Interviewer: The target is a dinitrogenase iron-molybdenum cofactor biosynthesis domain-containing protein, with this sequence: MKVCIPIEGTMVSQHFGHTPEFLIVTIEDGKAVSRKVEKSPGHEPGLLPKLMASWGVTHVITGGLGRRALDMFEERNIRVISGVSGTADEALESFLGGKLVAGENMCDH

The starting binder is this nanobody: DVQLVESGGGLVQPGGSLRLSCAASESIIRPNQMAWYRQGPGEQRELVAVITTEGIPVYADSVKGRFTISRDNAKNMVYLLMSNLRPEDTAVYYCNRGRSSPWGQGTQVTVSS

Folding the sequences together gives this model.
């Protein structure tokens, strides 16, 4: 399992497509076994979901994302948990504990 | 402390081909995904293609099927093979590891009818 969290510093980004960085966490047996911060190549319509798929991402935890990105993730069977706020570490802990709840997608307005 | 050197640009007729090269230190190329960008006259710089550290390419819709990104980590090189070029591909082309990293000089590609 591989989780992508768009970040701005330590915080979950509210805008997947415009985030400066992605936190990529590999999870085995319910535990984070590695983590890496990847620089975003920048915004280009439709490209970032393809890049996430090429990295083997299975889950995205974000504050918000555009409708096109959501559709592309769903087409690739990548699960999206949107409406998440706070630090990336808090979001990851909640996800691993089975407590992470999707909120409103903030990027649709 | 790190320089990116793009080369291989030139003047080409529509439908033609060019191969762009990006040379950088191994400390830039090997540990990073790499990308090609372009900037046309009066336009913002746009992302064209990305290649992962494992060599998996990802393309913008405007160039898919015409451009091929590749890397040779042993030579510390990234390439962009451009085929079936169109006048709208005219731009300065840049390689980089991320949009916030320092840019090289780029290489001019001109497709004239």
């Amino acid at each position: 399992m591989k989780v992508c969290i768009p970040i701005e510093g330590t915080m979950v980004s509210q805008h997947f497509g415009h985030t400066p960085e992605f936190l990529i966490v590999t999870i085995e047996d319910g535990k984070a076994v590695s983590r890496k911060v990847e620089k975003s190549p920048g915004h280009e319509p439709g490209l970032l979901p393809k890049l996430m798929a090429s990295w083997g991402v299975t889950h995205v935890i974000t504050g918000g994302l555009g409708r096109r990105a959501l559709d592309m993730f769903e087409e690739r069977n990548i699960r999206v948990i949107s409406g998440v706020s706070g630090t990336a570490d808090e979001a990851l802990e909640s996800f691993l504990g089975g407590k992470l709840v999707a909120g409103e997608n903030m990027c649709d307005h | 402390d790190v320089q990116l050197v793009e080369s291989g640009g030139g003047l080409v007729q529509p439908g033609g081909s060019l191969r762009l090269s990006c040379a950088a230190s191994e400390s830039i190329i090997r540990p990073n995904q790499m990308a090609w960008y372009r900037q046309g006259p009066g336009e913002q710089r746009e992302l064209v293609a990305v290649i992962t550290t494992e060599g998996i390419p990802v393309y913008a819709d405007s160039v898919k099927g015409r451009f091929t990104i590749s890397r040779d980590n042993a030579k510390n090189m990234v390439y962009l093979l451009m085929s079936n070029l169109r006048p709208e591909d005219t731009a300065v082309y840049y390689c980089n590891r991320g949009r916030s990293s320092p840019w090289g000089q780029g290489t001019q590609v001109t497709v004239s009818s």

All structures and binding outcomes here are computed predictions, not measurements.

The first round pairs V58Y with R97M in the binder. What happens?

Designer: Predicted binding is sharply reduced. In CDR2, V58 rests against the target's helical residues L47, K50 and L51, while R97 in CDR3 lies near the target's similarly charged K39. The variant has no reliable pose. Tyrosine may be too bulky against the helix, but the two mutations' effects cannot be separated. The starting design remains the parent sequence.

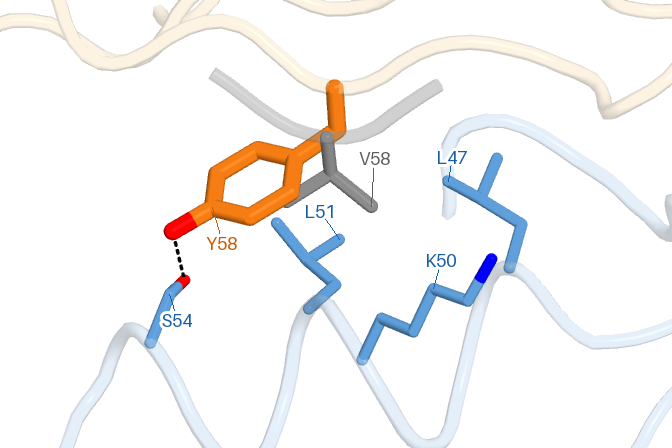
V58Y is shown by target L47, K50, L51 and S54, with the old side chain gray, the new one orange and target residues blue. Throughout, dashed lines are the polar contacts of just the one model drawn; the text follows the consensus of the predictions, so the two can differ.

Interviewer: What about R99K in CDR3?

Designer: Predicted binding is essentially unchanged, so arginine stays. Both long, positive side chains lie against target G42, which probably makes them interchangeable here.

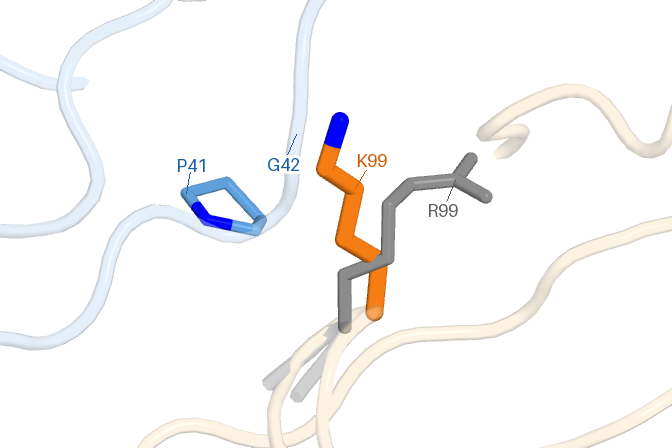
R99K is shown with target P41 and G42.

Interviewer: And G98D, next door?

Designer: The modelled interface improves, and D98 enters the parent sequence. Glycine only grazes target S40, whereas aspartate sits against target P41. The binder's Q33 also trades its hydrogen bond to the target's K39 backbone for one to W55, and packs against target L51 and W55. Adding a side chain may help settle the binder across both loop and helix.

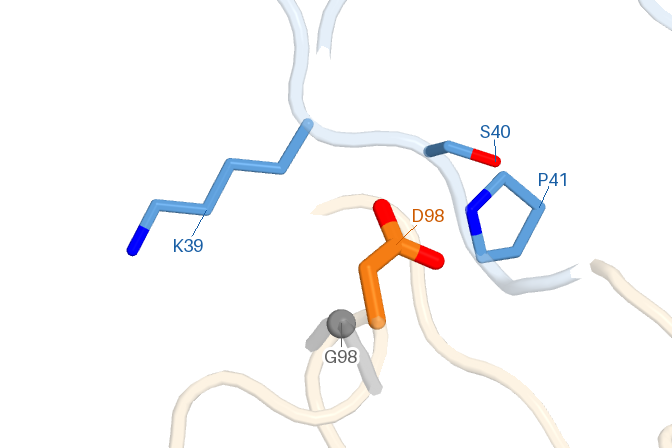
G98D appears beside target K39, S40 and P41.

Interviewer: How does R99P fare on that background?

Designer: It outperforms the parent sequence in silico and is kept. Arginine's hydrogen bonds to the backbone of target S40 and P41 disappear, but proline preserves the packing against P41, and binder S100 gains a hydrogen bond to target K39. Binder Q33 loses its packing against the helix, as does D98 against P41. Proline may compensate by holding CDR3 in a suitable shape.

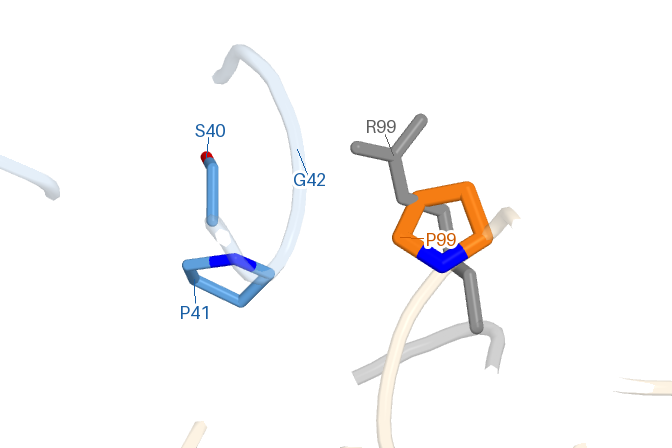
R99P is drawn with target S40, P41 and G42.

Interviewer: What does P99M do?

Designer: Predicted affinity is much lower, so proline stays. Methionine contacts target G42 instead of P41, and the bond from binder S100 to target K39 is lost. A flexible hydrophobic chain apparently cannot replace proline's ring and its backbone constraint.

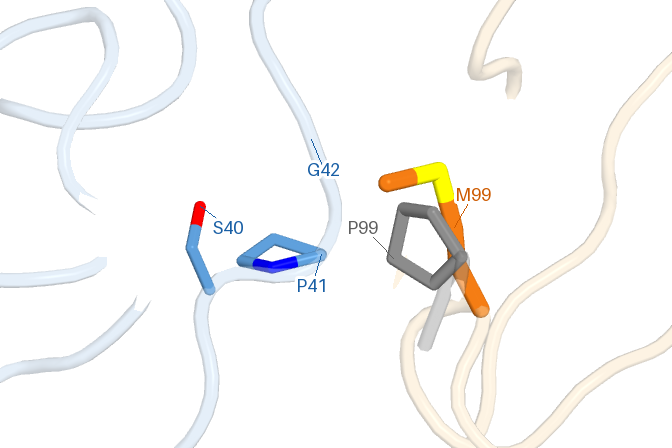
P99M is shown near target S40, P41 and G42.

Interviewer: Over in CDR2, what comes of I56V?

Designer: There is no appreciable change in predicted binding, and I56 is retained. Isoleucine brushes target S54, and valine packs against it somewhat more. Either branched hydrophobic residue seems adequate.

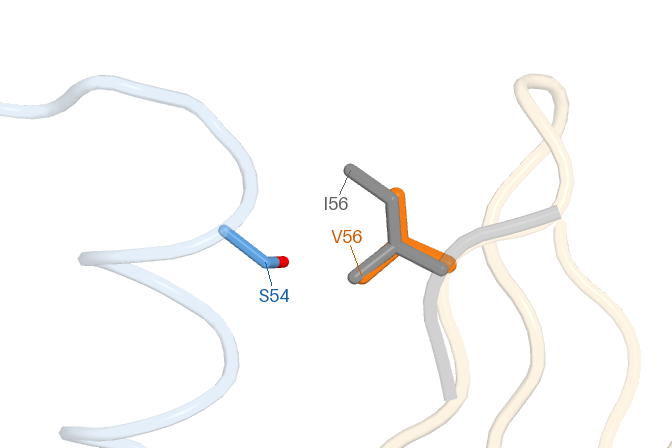
I56V appears next to target S54.

Interviewer: And I29L in CDR1?

Designer: The variant performs about the same in silico and is not carried forward. Neither residue touches the target consistently, which may explain the indifference.

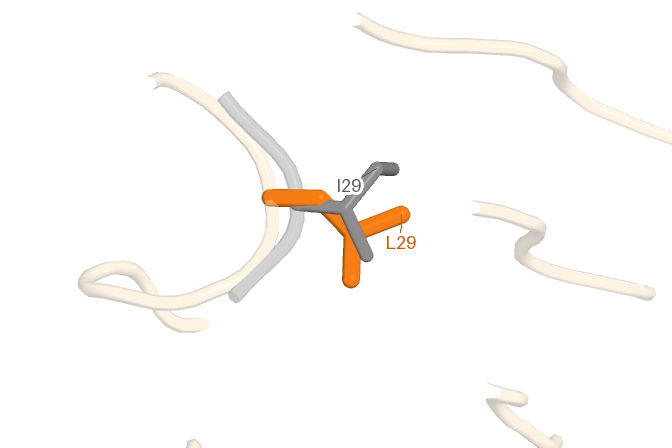
I29L is shown with no target residue near enough to draw.

Interviewer: What is the effect of V58T?

Designer: The modelled interface deteriorates severely, so valine stays. The threonine variant cannot be placed on the target with confidence. Threonine has nearly valine's shape but replaces a methyl with a hydroxyl. Among target L47, L51 and the hydrocarbon stretch of K50, that polar group would probably shed water without finding a good partner.

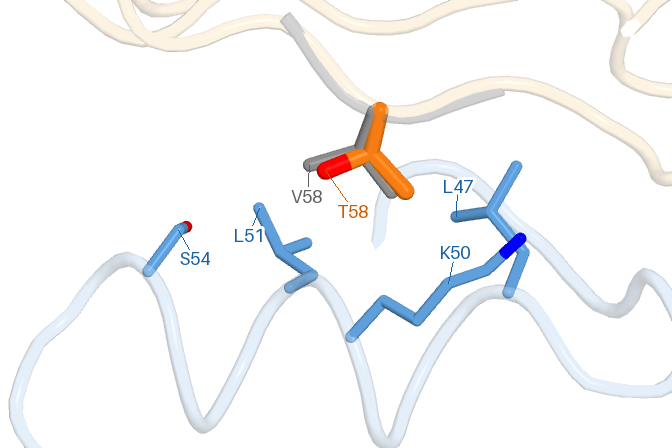
V58T is laid onto the earlier design's pose, beside target L47, K50, L51 and S54.

Interviewer: Suppose V58T comes together with I56G?

Designer: That pair underperforms badly in silico and is dropped. Again, no dependable pose emerges. Glycine removes the side chain that skims target S54, but V58T alone already causes a large loss, so I56G's own effect is unknown.

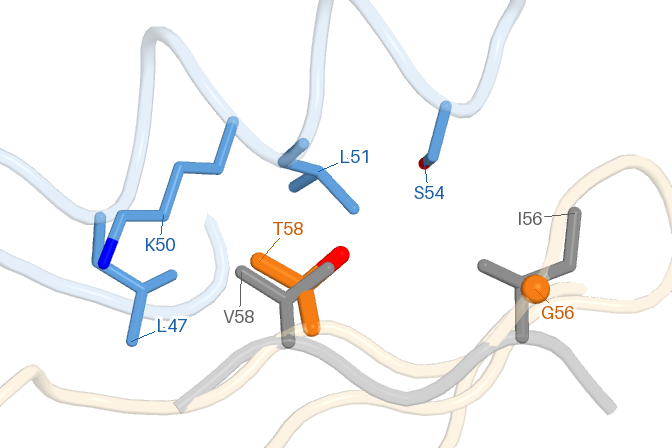
V58T and I56G are shown with target L47, K50, L51 and S54.

Interviewer: This round returns position 98 to glycine, with D98G. What follows?

Designer: Predicted binding is reduced, and D98 remains. In the parent sequence, aspartate now leans on target K39, while glycine hardly reaches target S40. Binder P99 picks up contact with target G42, but S100 loses its bond to K39. Aspartate thus helps with either arginine or proline beside it, perhaps partly because its negative charge suits the nearby lysine.

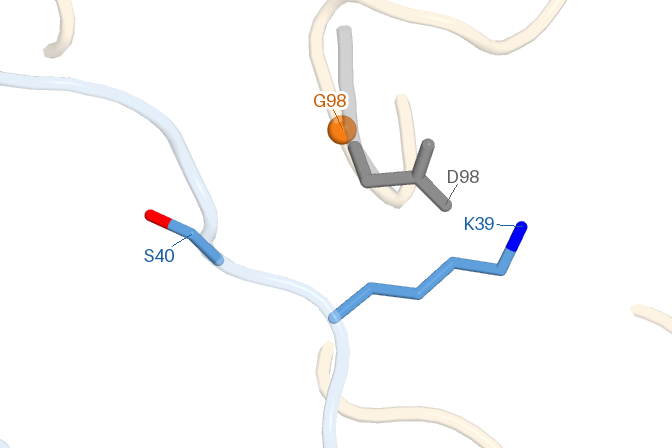
D98G is drawn beside target K39 and S40.

Interviewer: How about D98Q?

Designer: Predicted affinity is far lower, so the parent sequence stands. Aspartate's contact with target K39 gives way to an uncertain pose. Glutamine is both longer and neutral, and either difference could matter.

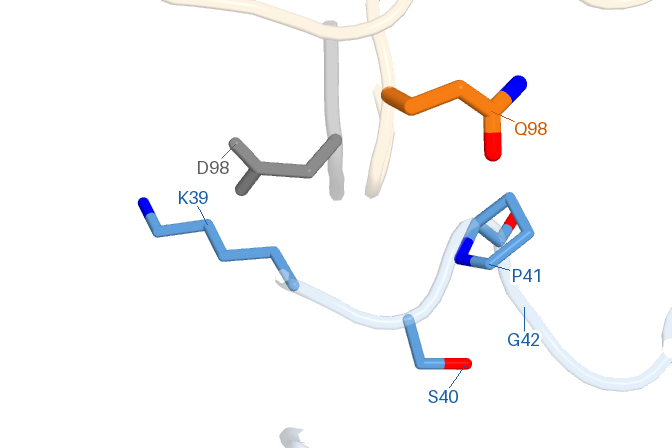
D98Q appears with target K39, S40, P41 and G42.

Interviewer: What happens with P31K and Q33M together in CDR1?

Designer: Predicted binding is improved, and both mutations join the parent sequence. Q33 only lightly touches target K39, P41, L51 and W55, whereas methionine nestles against P41, L51 and W55, a nonpolar patch suited to its flexible hydrophobic chain. Position 31 makes no lasting contact before or after, so Q33M is the likelier contributor, though it is not tested alone. The bond from binder S100 to target K39 also disappears, suggesting it is dispensable.

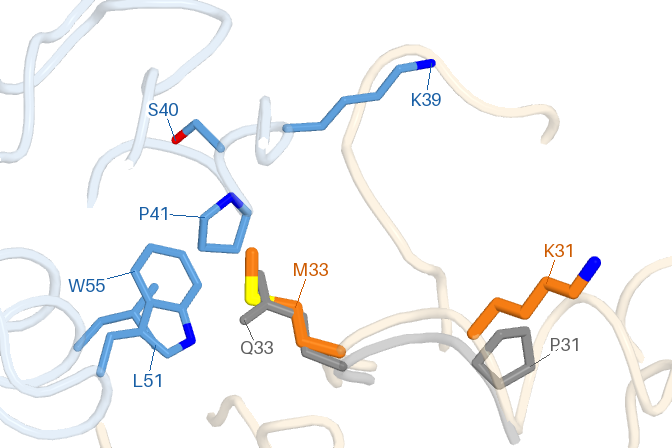
Q33M and P31K are shown with target K39, S40, P41, L51 and W55.

Interviewer: And D98E?

Designer: The modelled interface deteriorates greatly, and aspartate is kept. D98 packs against target K39, but the glutamate variant yields no trustworthy placement. It preserves the charge while adding a methylene. Together with D98Q, this suggests that the position cannot accommodate the extra length.

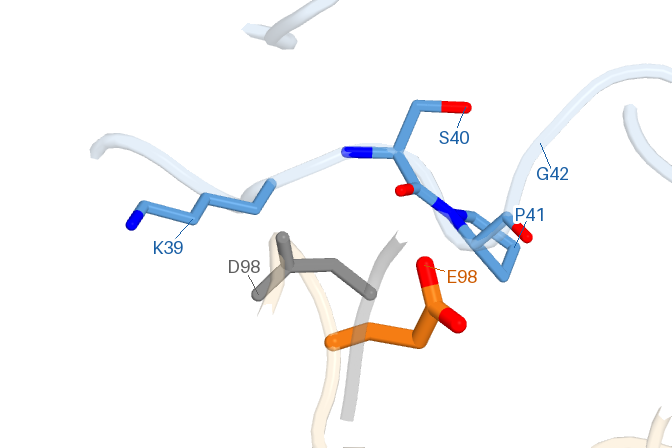
D98E is laid onto the earlier design's pose, near target K39, S40, P41 and G42.

Interviewer: Where does M33L leave things?

Designer: Predicted affinity is about level, so M33 stays. Leucine keeps the contacts with target P41 and W55 but loses L51. Hydrophobic packing against those first two may be sufficient.

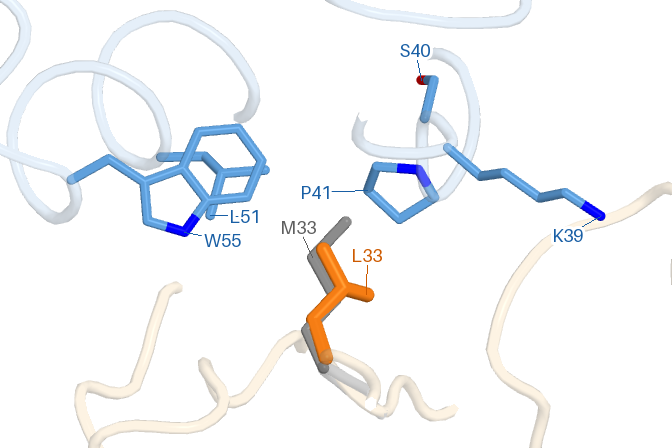
M33L is drawn with target K39, S40, P41, L51 and W55.

Interviewer: What about T52N in CDR2?

Designer: It underperforms in silico, and T52 is retained. Threonine sits at the fringe of target L51, S54 and W55, while asparagine forms hydrogen bonds to both the backbone and side chain of S54. Those added contacts do not explain the loss, although they may fail to repay the cost of taking an amide out of water.

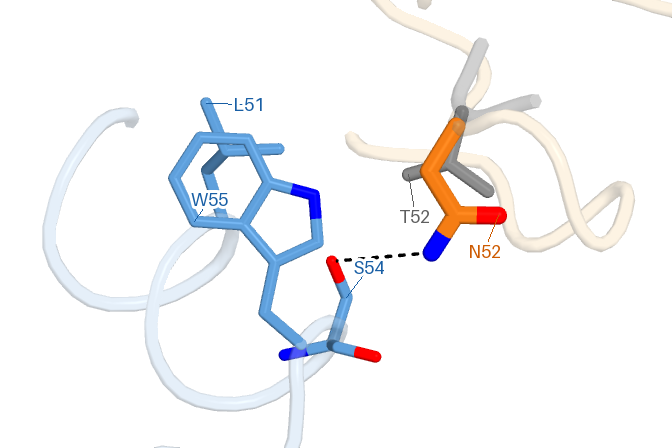
T52N appears beside target L51, S54 and W55.

Interviewer: And S100T in CDR3?

Designer: Predicted binding is effectively unchanged, leaving S100 in place. Both residues make only glancing contact with target K39, so the extra methyl seems to add little.

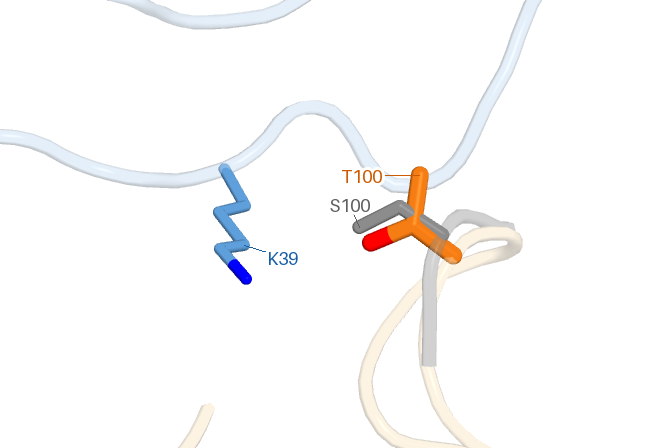
S100T is shown next to target K39.

Interviewer: Which design is best overall?

Designer: It carries P31K, Q33M, G98D and R99P, numbered sequentially along the chain rather than by an antibody scheme. It far outperforms the starting nanobody in silico, and its interface is confidently predicted.

Its sequence is: DVQLVESGGGLVQPGGSLRLSCAASESIIRKNMMAWYRQGPGEQRELVAVITTEGIPVYADSVKGRFTISRDNAKNMVYLLMSNLRPEDTAVYYCNRDPSSPWGQGTQVTVSS

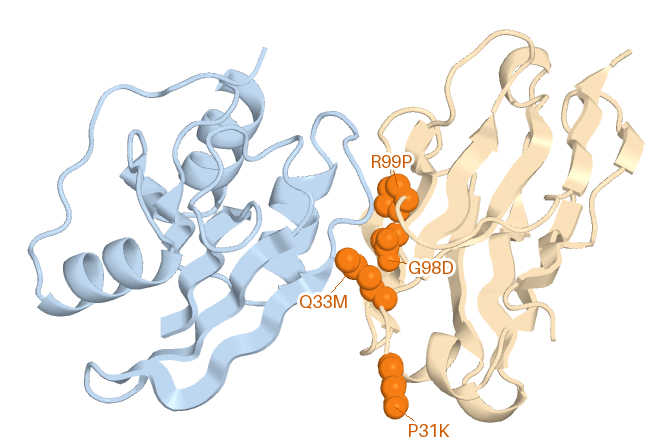
The whole final complex shows the target in pale blue and the binder in pale orange, with side chains that differ from the start as orange spheres.

Interviewer: What does this target want from a binder?

Designer: The predictions favor a closely fitted hydrophobic surface over the target's loop residue P41 and its helical L47, L51 and W55. On the binder, that means methionine or leucine at 33 and a compact, nonpolar valine at 58. In CDR3, they favor short aspartate at 98 against target K39 and proline at 99 against target P41.

Several unmutated positions also carry the modelled interface, though their tolerance for change is untested. Binder Y37, L47 and V50 surround target P41, with Y37 hydrogen-bonding to its backbone. The backbone of binder Y59 bonds to target K50, and binder D61 forms salt bridges with target K50 and R68.

Conservative mutations at binder positions 29, 56 and 100 make little predicted difference. The predictions disfavor threonine at 58, the V58Y and R97M pair, glycine or the longer glutamine and glutamate at 98, methionine at 99 and asparagine at 52. Side-chain size and nonpolar fit appear to be better guides here than added hydrogen bonds.